# Design review: a minibinder against isochorismatase hydrolase

The target is an isochorismatase hydrolase from Alphaproteobacteria.

Target sequence: MLTIDPKRSLLLVIDFQSRLMPAIHDGETAVRNARRLIEMAELVDIPCIFTEQNAKGLGPTVTDLPVEKGRLIHKQFFDACRESGFLDHVPADGHIVVVGCESHVCVQQTVLGLLAASRKVYIVRDALGSRRPEDKETAIRRMERHGAEIVTSEMVVFEWLQTAEHPRFRDAIALVK

Starting binder sequence: GIVVSDDEARRMRRLAEQYVEQAEEAGSPAEYREVAEDAAEALAERFPNYFKALGLSVDDPEAVLRRFQ

The two are predicted to dock like this:
């Protein structure tokens, strides 16, 4: 099955933090698309994990994102996979859908860690951010070279739905309009 | 008193309980206090009405965790 499997999916929301986001190029778009995916995940019962890097320094997750709807993991490693216990929350056969910042730091290192741990990883390019667009584009190419699949937020919504006959189809379509 | 919706109270409790869980894994009093400070900041910012209604303060972060233990 080459599409994202909603029964094995985990949405991983990396470091959308209040004191980081003002520096992120087009960060409002990334946050908006991340929120759409978080709401979609709730509609179709897909678990969410949020990470926060050094919350004392970078602040909590932006209030635009409903962090209480998922599991919150604090970390000091850029690669979340190196935090004790993190991988225990990530299914071994999981389809890990990744949004977050910065694309070339915590996102990239975590994605490479997940790939090394044999998870299938989908990076949502319109919900990723970096201070510099060049760092984001370079990080996406590197992650793809190592086996991450590049998707957009709308692709994720429709692959999670699978069918127009889904009971939540109208609610899901409202999120992307 | 401050009137707080059932939804805000429920959402705050869901997040607070995650901070309590993290604090239970703290390996030192300093780590416990750091979790408490993070919790107080996050809860006060996201749920200001319920935070205030419970008499909580960011100046006493460990009391914030104790409220939900």
């Amino acid at each position: 099955m080459l599409t994202i499997d909603p029964k094995r999916s985990l949405l991983l929301v990396i470091d959308f933090q209040s004191r980081l986001m003002p520096a992120i190029h087009d960060g409002e778009t990334a946050v908006r698309n991340a929120r759409r995916l978080i709401e979609m995940a709730e509609l179709v019962d897909i678990p969410c994990i949020f990470t926060e890097q050094n919350a004392k320094g970078l602040g909590p997750t932006v209030t635009d994102l409903p962090v209480e709807k998922g599991r919150l993991i604090h970390k000091q490693f850029f690669d979340a996979c190196r935090e004790s216990g993190f991988l225990d929350h990530v299914p071994a056969d999981g389809h890990i859908v990744v949004v977050g910042c910065e694309s070339h730091v915590c996102v990239q290192q975590t994605v490479l860690g997940l790939l090394a741990a044999s998870r299938k990883v989908y990076i949502v390019r319109d919900a990723l951010g970096s201070r510099r667009p060049e760092d984001k584009e370079t990080a996406i190419r590197r992650m793809e070279r190592h086996g991450a699949e590049i998707v957009t937020s709308e692709m994720v919504v429709f692959e999670w739905l699978q069918t127009a006959e889904h009971p939540r189809f109208r609610d899901a379509i409202a999120l992307v309009k | 008193g401050i009137v707080v919706s059932d939804d805000e109270a429920r959402r705050m409790r869901r997040l607070a309980e995650q901070y309590v869980e993290q604090a239970e894994e703290a390996g030192s009093p300093a780590e416990y206090r750091e979790v408490a400070e993070d919790a107080a900041e996050a809860l006060a910012e996201r749920f200001p009405n319920y935070f205030k209604a419970l008499g909580l303060s960011v100046d006493d972060p460990e009391a914030v965790l104790r409220r939900f233990q």

Every structure and binding outcome here is a computed prediction, not a measurement.

1. The first trial pairs E37->P with R46->E, both in the binder's second helix. E37 forms a salt bridge with target K56. R46 hydrogen-bonds to the target backbone at T61 and L65, lies against target T63 and V67, and forms a salt bridge with target E68. Benchmarked against the starting design, the variant ranks lower for predicted binding. It has no reliable bound pose. Proline may distort the helix, and glutamate cannot donate arginine's hydrogen bonds, but the effects cannot be separated.

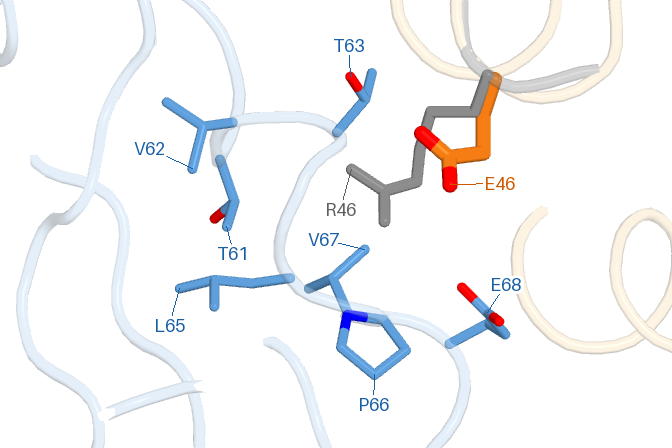
R46->E is overlaid on the starting pose, with the old side chain gray, the new one orange, and target T61, V62, T63 and L65 to E68 blue. Throughout, dashed lines are the polar contacts of just the one model drawn; the text counts only contacts that most of the models share.

2. L15->F enlarges a residue in the binder's first helix that rests on target V67. Given this change, predicted binding drops. The complex becomes uncertain, perhaps because a rigid ring fits poorly where leucine sits.

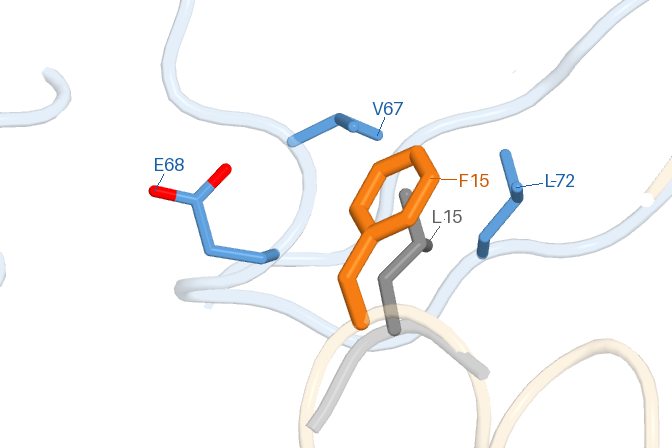
L15->F is overlaid on the starting pose beside target V67, E68 and L72.

3. R14->H and Y19->R both alter the first helix, where R14 hydrogen-bonds to the backbone of target E68 and Y19 leans on target L72. Basically, the pair pushes predicted binding downward. No dependable placement emerges. Histidine may be too short to reach the backbone, or arginine may cover leucine less well than a ring does.

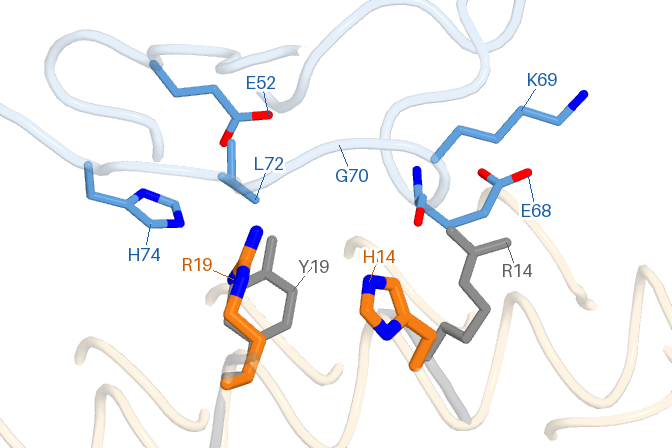
Y19->R and R14->H are overlaid on the starting pose near target E68, K69, G70, L72 and H74.

4. R14->W replaces only the arginine that reaches the backbone of target E68. On this change, modelled binding suffers. The pose is too uncertain to read, though a bulky indole plausibly cannot reproduce the reach of a flexible hydrogen-bond donor.

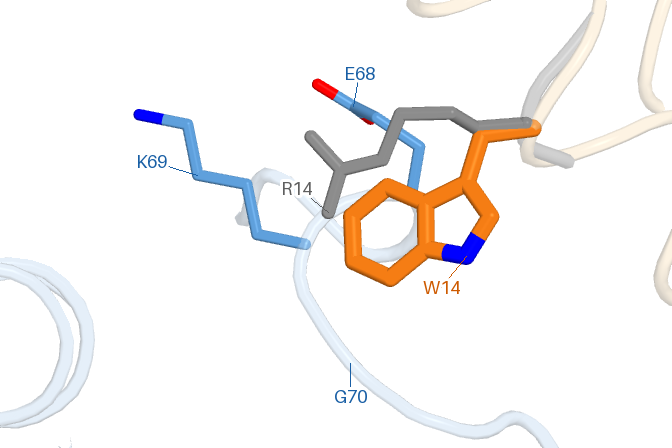
R14->W is overlaid on the starting pose beside target E68, K69 and G70.

5. Q22->E changes the binder's hydrogen-bond partner for target H74, while R46->L replaces the arginine lying along the target's T61 to E68 stretch. With both, the binder is predicted to bind less tightly. Its position on the target is unresolved. Leucine's inability to make side-chain hydrogen bonds is a likely cost, although the new charge at binder position 22 may contribute.

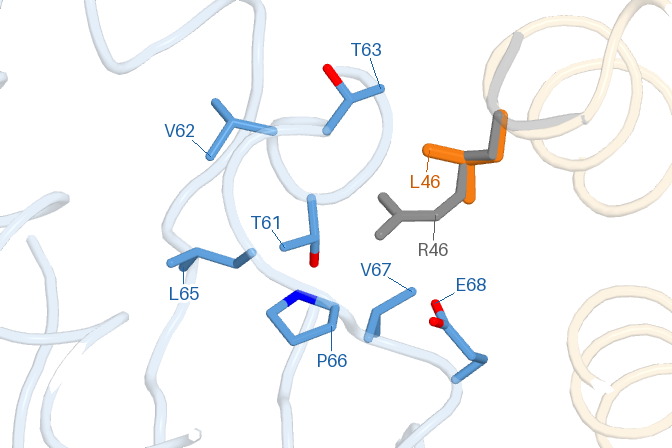
R46->L is overlaid on the starting pose among target T61, T63, L65, V67 and E68.

6. R46->F alone puts a ring in place of the arginine that bonds to the backbone of target T61 and L65. Benchmarked against the current lead, still the starting design, it ranks lower for predicted binding. No convincing complex forms, which suggests that hydrophobic bulk cannot stand in for arginine's polar contacts with this loop.

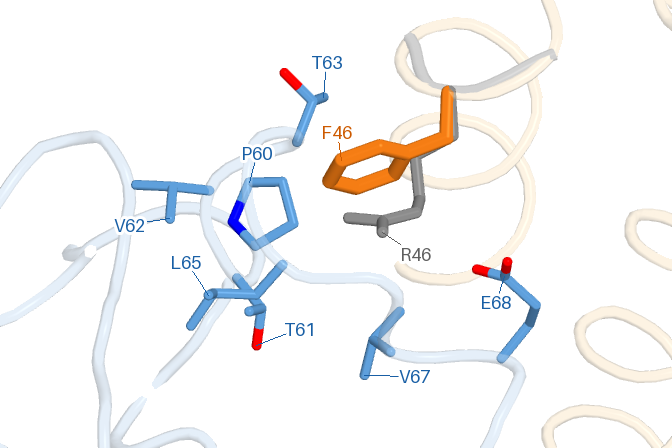
R46->F is overlaid on the starting pose near target P60 to T63, L65, V67 and E68.

7. D38->N neutralizes a second-helix residue that only grazes target A55, K56 and H74. Predicted binding rises sharply, and this variant becomes the current lead. N38 sits against target A55 and hydrogen-bonds to the backbone of target K56. Binder Q18 and A42 gain packing on target L72 and P60 respectively, while binder Q22 loses its bond to target H74. The likely reason is that an amide, nearly the same size as the acid, can donate a hydrogen bond to a backbone carbonyl.

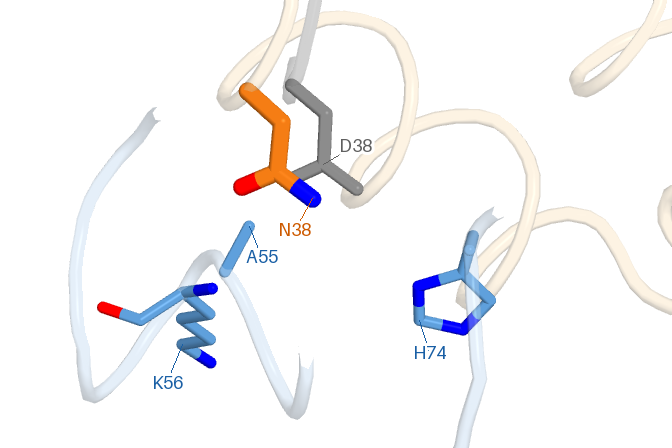
D38->N is shown with target A55, K56 and H74.

8. E41->D shortens a second-helix acid that forms a salt bridge with target R19 and rests on target P60. The change pushes computed binding downward. D41 keeps no consistent contact with the target. Since the charge is unchanged, the missing methylene, and with it reach, is the probable cause.

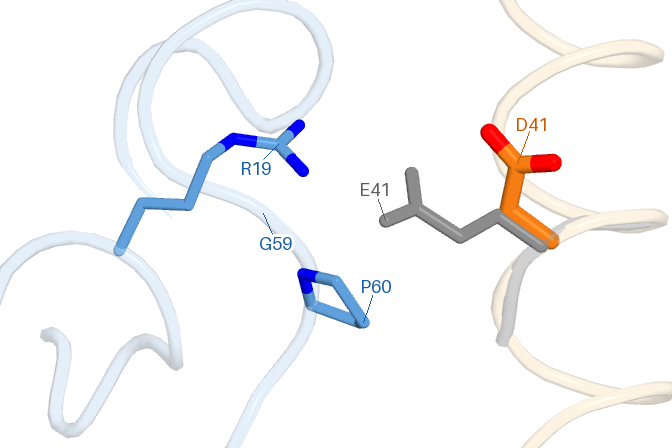
E41->D is shown with target R19, G59 and P60.

9. A42->S adds a hydroxyl to a small second-helix residue touching target P60. On this change, predicted binding is essentially unaffected, and the current lead stays. S42 still meets the proline, so either small side chain seems to fit. Binder R46 loses its salt bridge with target E68 at no evident cost.

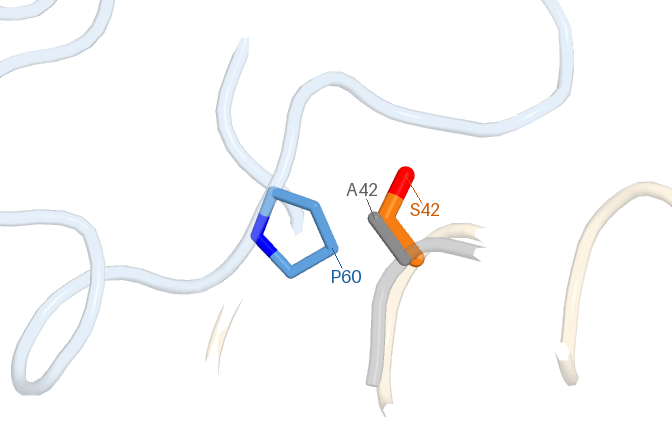
A42->S is shown beside target P60.

10. E45->Q removes the charge from a second-helix residue that, in the current lead, only brushes target P60 and T63. With it, the binder is predicted to bind about as tightly, and the change is not kept. Q45 settles against target T63, but this contact apparently adds little.

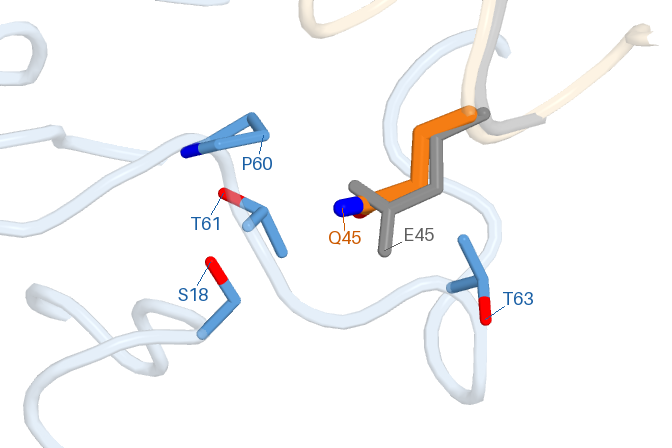
E45->Q is shown with target S18, P60, T61 and T63.

11. L15->R and F47->E put charges at two hydrophobic binder positions. L15 contacts target V67 and E68, and F47, in the loop after the second helix, also lies against target E68. Benchmarked against the current lead, the variant ranks far lower for predicted binding. No trustworthy pose remains. Arginine may spoil the nonpolar packing and glutamate may repel target E68, but neither change is tested alone.

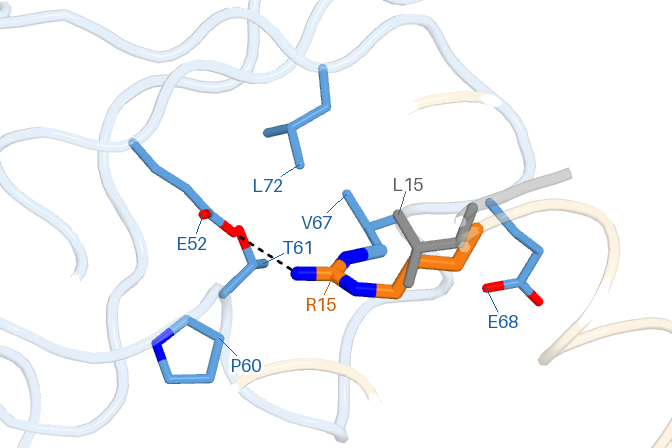
L15->R is shown with target E52, P60, T61, V67, E68 and L72.

12. A42->S is combined with Y50->E. A42 touches target P60, whereas Y50, in the binder's third helix, has no lasting target contact. Given the pair, predicted binding rises, and both changes join N38 in the current lead. S42 stays on the proline, E50 makes no stable contact, and binder R46 again loses its salt bridge with target E68. Because A42->S alone is neutral in trial 9, the gain points to Y50->E, at least alongside serine. The contacts do not explain it.

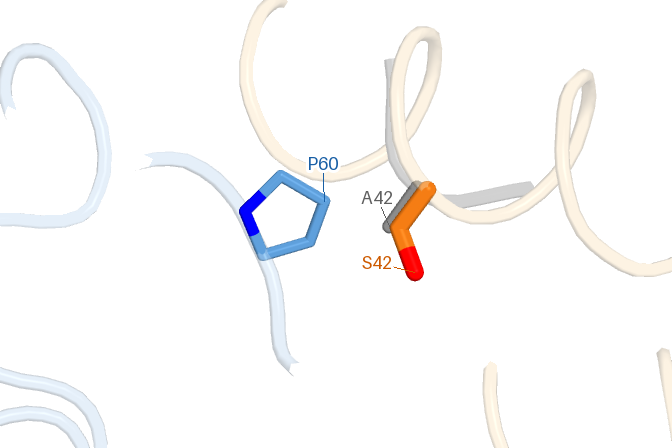
A42->S is drawn next to target P60.

13. E41->D and E45->Q come together. Binder E41 engages target R19 and P60, and binder E45 now rests on target T63. Basically, the pair moves modelled binding downward. D41 only skims its former partners, Q45 only skims target P60 and T63, and binder Q18 loses its packing on target L72. The lost salt bridge is a plausible cause, in line with trial 8, though Q45 may play a part.

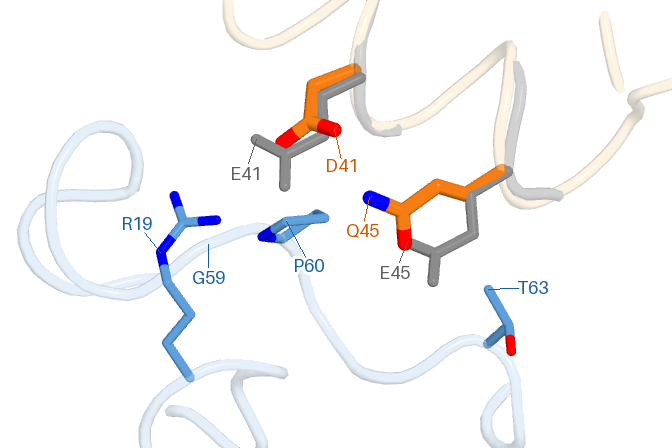
E41->D and E45->Q are shown with target R19, G59, P60 and T63.

14. R14->Q alters a binder residue that now has only marginal contact with target E68 and K69, and E41->K reverses the charge paired with target R19. On this combination, predicted binding suffers heavily. The binder cannot be placed with confidence. Repulsion between lysine and the target arginine is a reasonable suspect, but the share due to R14->Q is unknown.

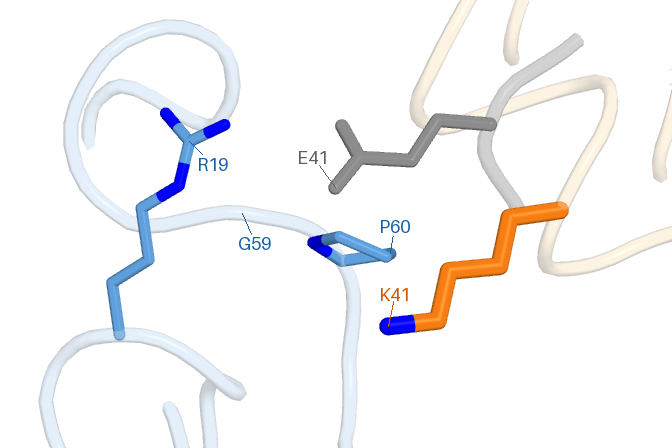
E41->K is shown with target R19, G59 and P60.

15. E41->D is paired with R46->H. E41 contacts target R19 and P60, while R46 bonds to the backbone of target T61, V62 and L65 and lies across target T63 and V67. With these changes, the binder is expected to bind less tightly. H46 keeps the packing but bonds only to target T61, and D41 merely brushes target P60. Elsewhere, binder Q18, E34 and N38 lose packing on target L72, K56 and A55 respectively, while binder R14, N38 and E45 gain contacts with target E68, H74 and P60. Both shorter side chains seem to lack reach, and the new contacts apparently do not compensate.

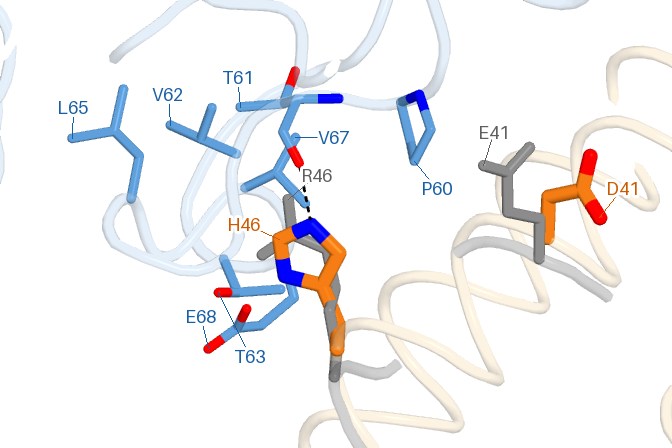
R46->H and E41->D are shown with target P60 to T63, L65, V67 and E68.

16. E45->Q is joined by E62->L in the binder's fourth helix. E45 sits on target T63, and E62 has no regular target contact. Benchmarked against the current lead, the variant ranks lower for computed binding. Q45 only grazes target P60 and T63, and binder L62 finds no steady partner on the target. Binder R14 regains its bond to the backbone of target E68, while binder Q18 loses packing on target L72. E45->Q is neutral on the earlier lead, so the cause could be the leucine or the altered background; the contacts do not settle it.

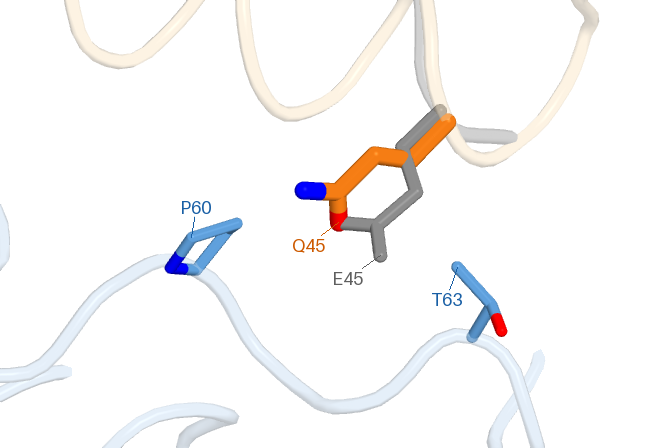
E45->Q is shown with target P60 and T63.

17. E41->D is now made alone on the current lead, shortening the partner of target R19 and P60. Predicted binding drops steeply. D41 has no persistent target contact, binder N38 loses its bond to the backbone of target K56, and binder Q18 loses packing on target L72. Binder Q22 gains a hydrogen bond and packing with target H74. These distant shifts suggest that glutamate's reach helps seat both interface helices.

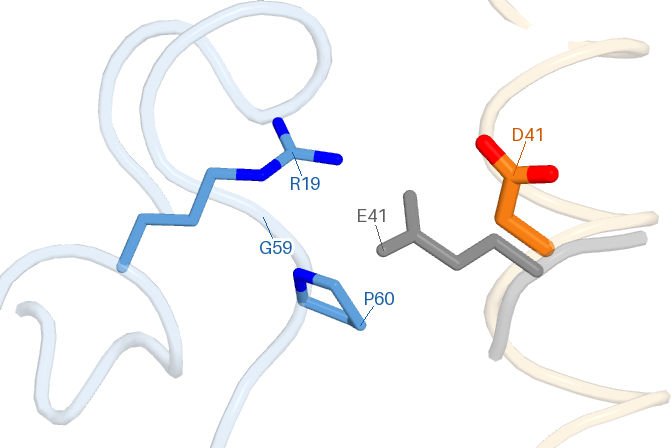
E41->D is drawn beside target R19, G59 and P60.

18. Q22->Y enlarges a first-helix residue in light contact with target L72 and H74, and R46->N shortens the arginine bonded to the backbone of target T61, V62 and L65. Together they push predicted binding far downward. The bound arrangement is uncertain. Asparagine can donate hydrogen bonds but is probably too short to span this loop, and tyrosine may add crowding.

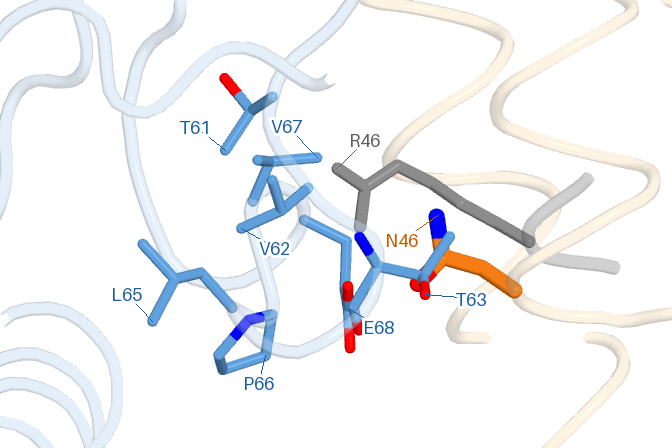
R46->N is shown with target T61, V62, T63 and L65 to E68.

The best design overall comes from trial 12 and carries D38->N, A42->S and Y50->E. It ranks far above the start for predicted binding, and its interface is modelled with confidence.

Final binder sequence: GIVVSDDEARRMRRLAEQYVEQAEEAGSPAEYREVAENAAESLAERFPNEFKALGLSVDDPEAVLRRFQ

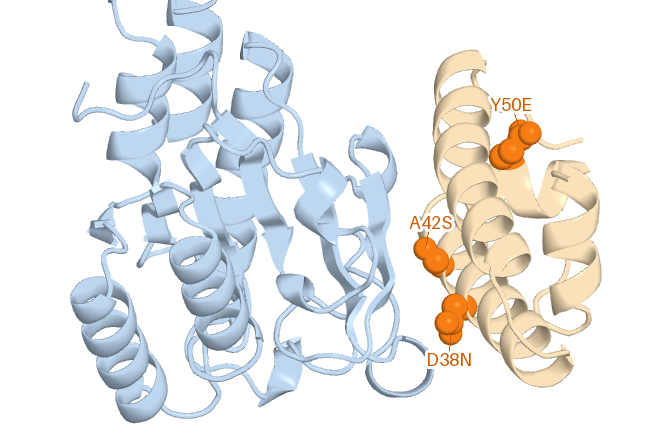
The whole final complex shows the target in pale blue and the binder in pale orange, with side chains that differ from the start as orange spheres.

The predictions favor a binder whose second helix offers hydrogen-bond donors to the target's backbone. That means asparagine at binder position 38, facing target A55 and K56, and arginine at 46, spanning target T61 to V67. The arginine's salt bridge with target E68 appears dispensable. Binder position 41 favors glutamate, long enough to reach target R19, and 42 accepts alanine or serine against target P60. Binder E34 and E45 add packing on target K56 and T63. Glutamate at binder position 50 is favored alongside S42, for reasons the contacts do not reveal.

Along target V67 to L72, the predictions favor keeping the hydrophobic side chains of binder L15, Y19 and F47. Binder R11 pairs with target E68, and binder Q18 bonds to the backbone of target G70 and L72, though neither position is varied.

On the binder, the predictions argue against aspartate at 38 or 41, phenylalanine at 15 or 46, and tryptophan at 14. Lysine at 41, proline at 37, charges at 15, 19 or 47, and the other replacements tried at 14, 22 and 46 also look unfavorable, but that evidence comes only from paired changes.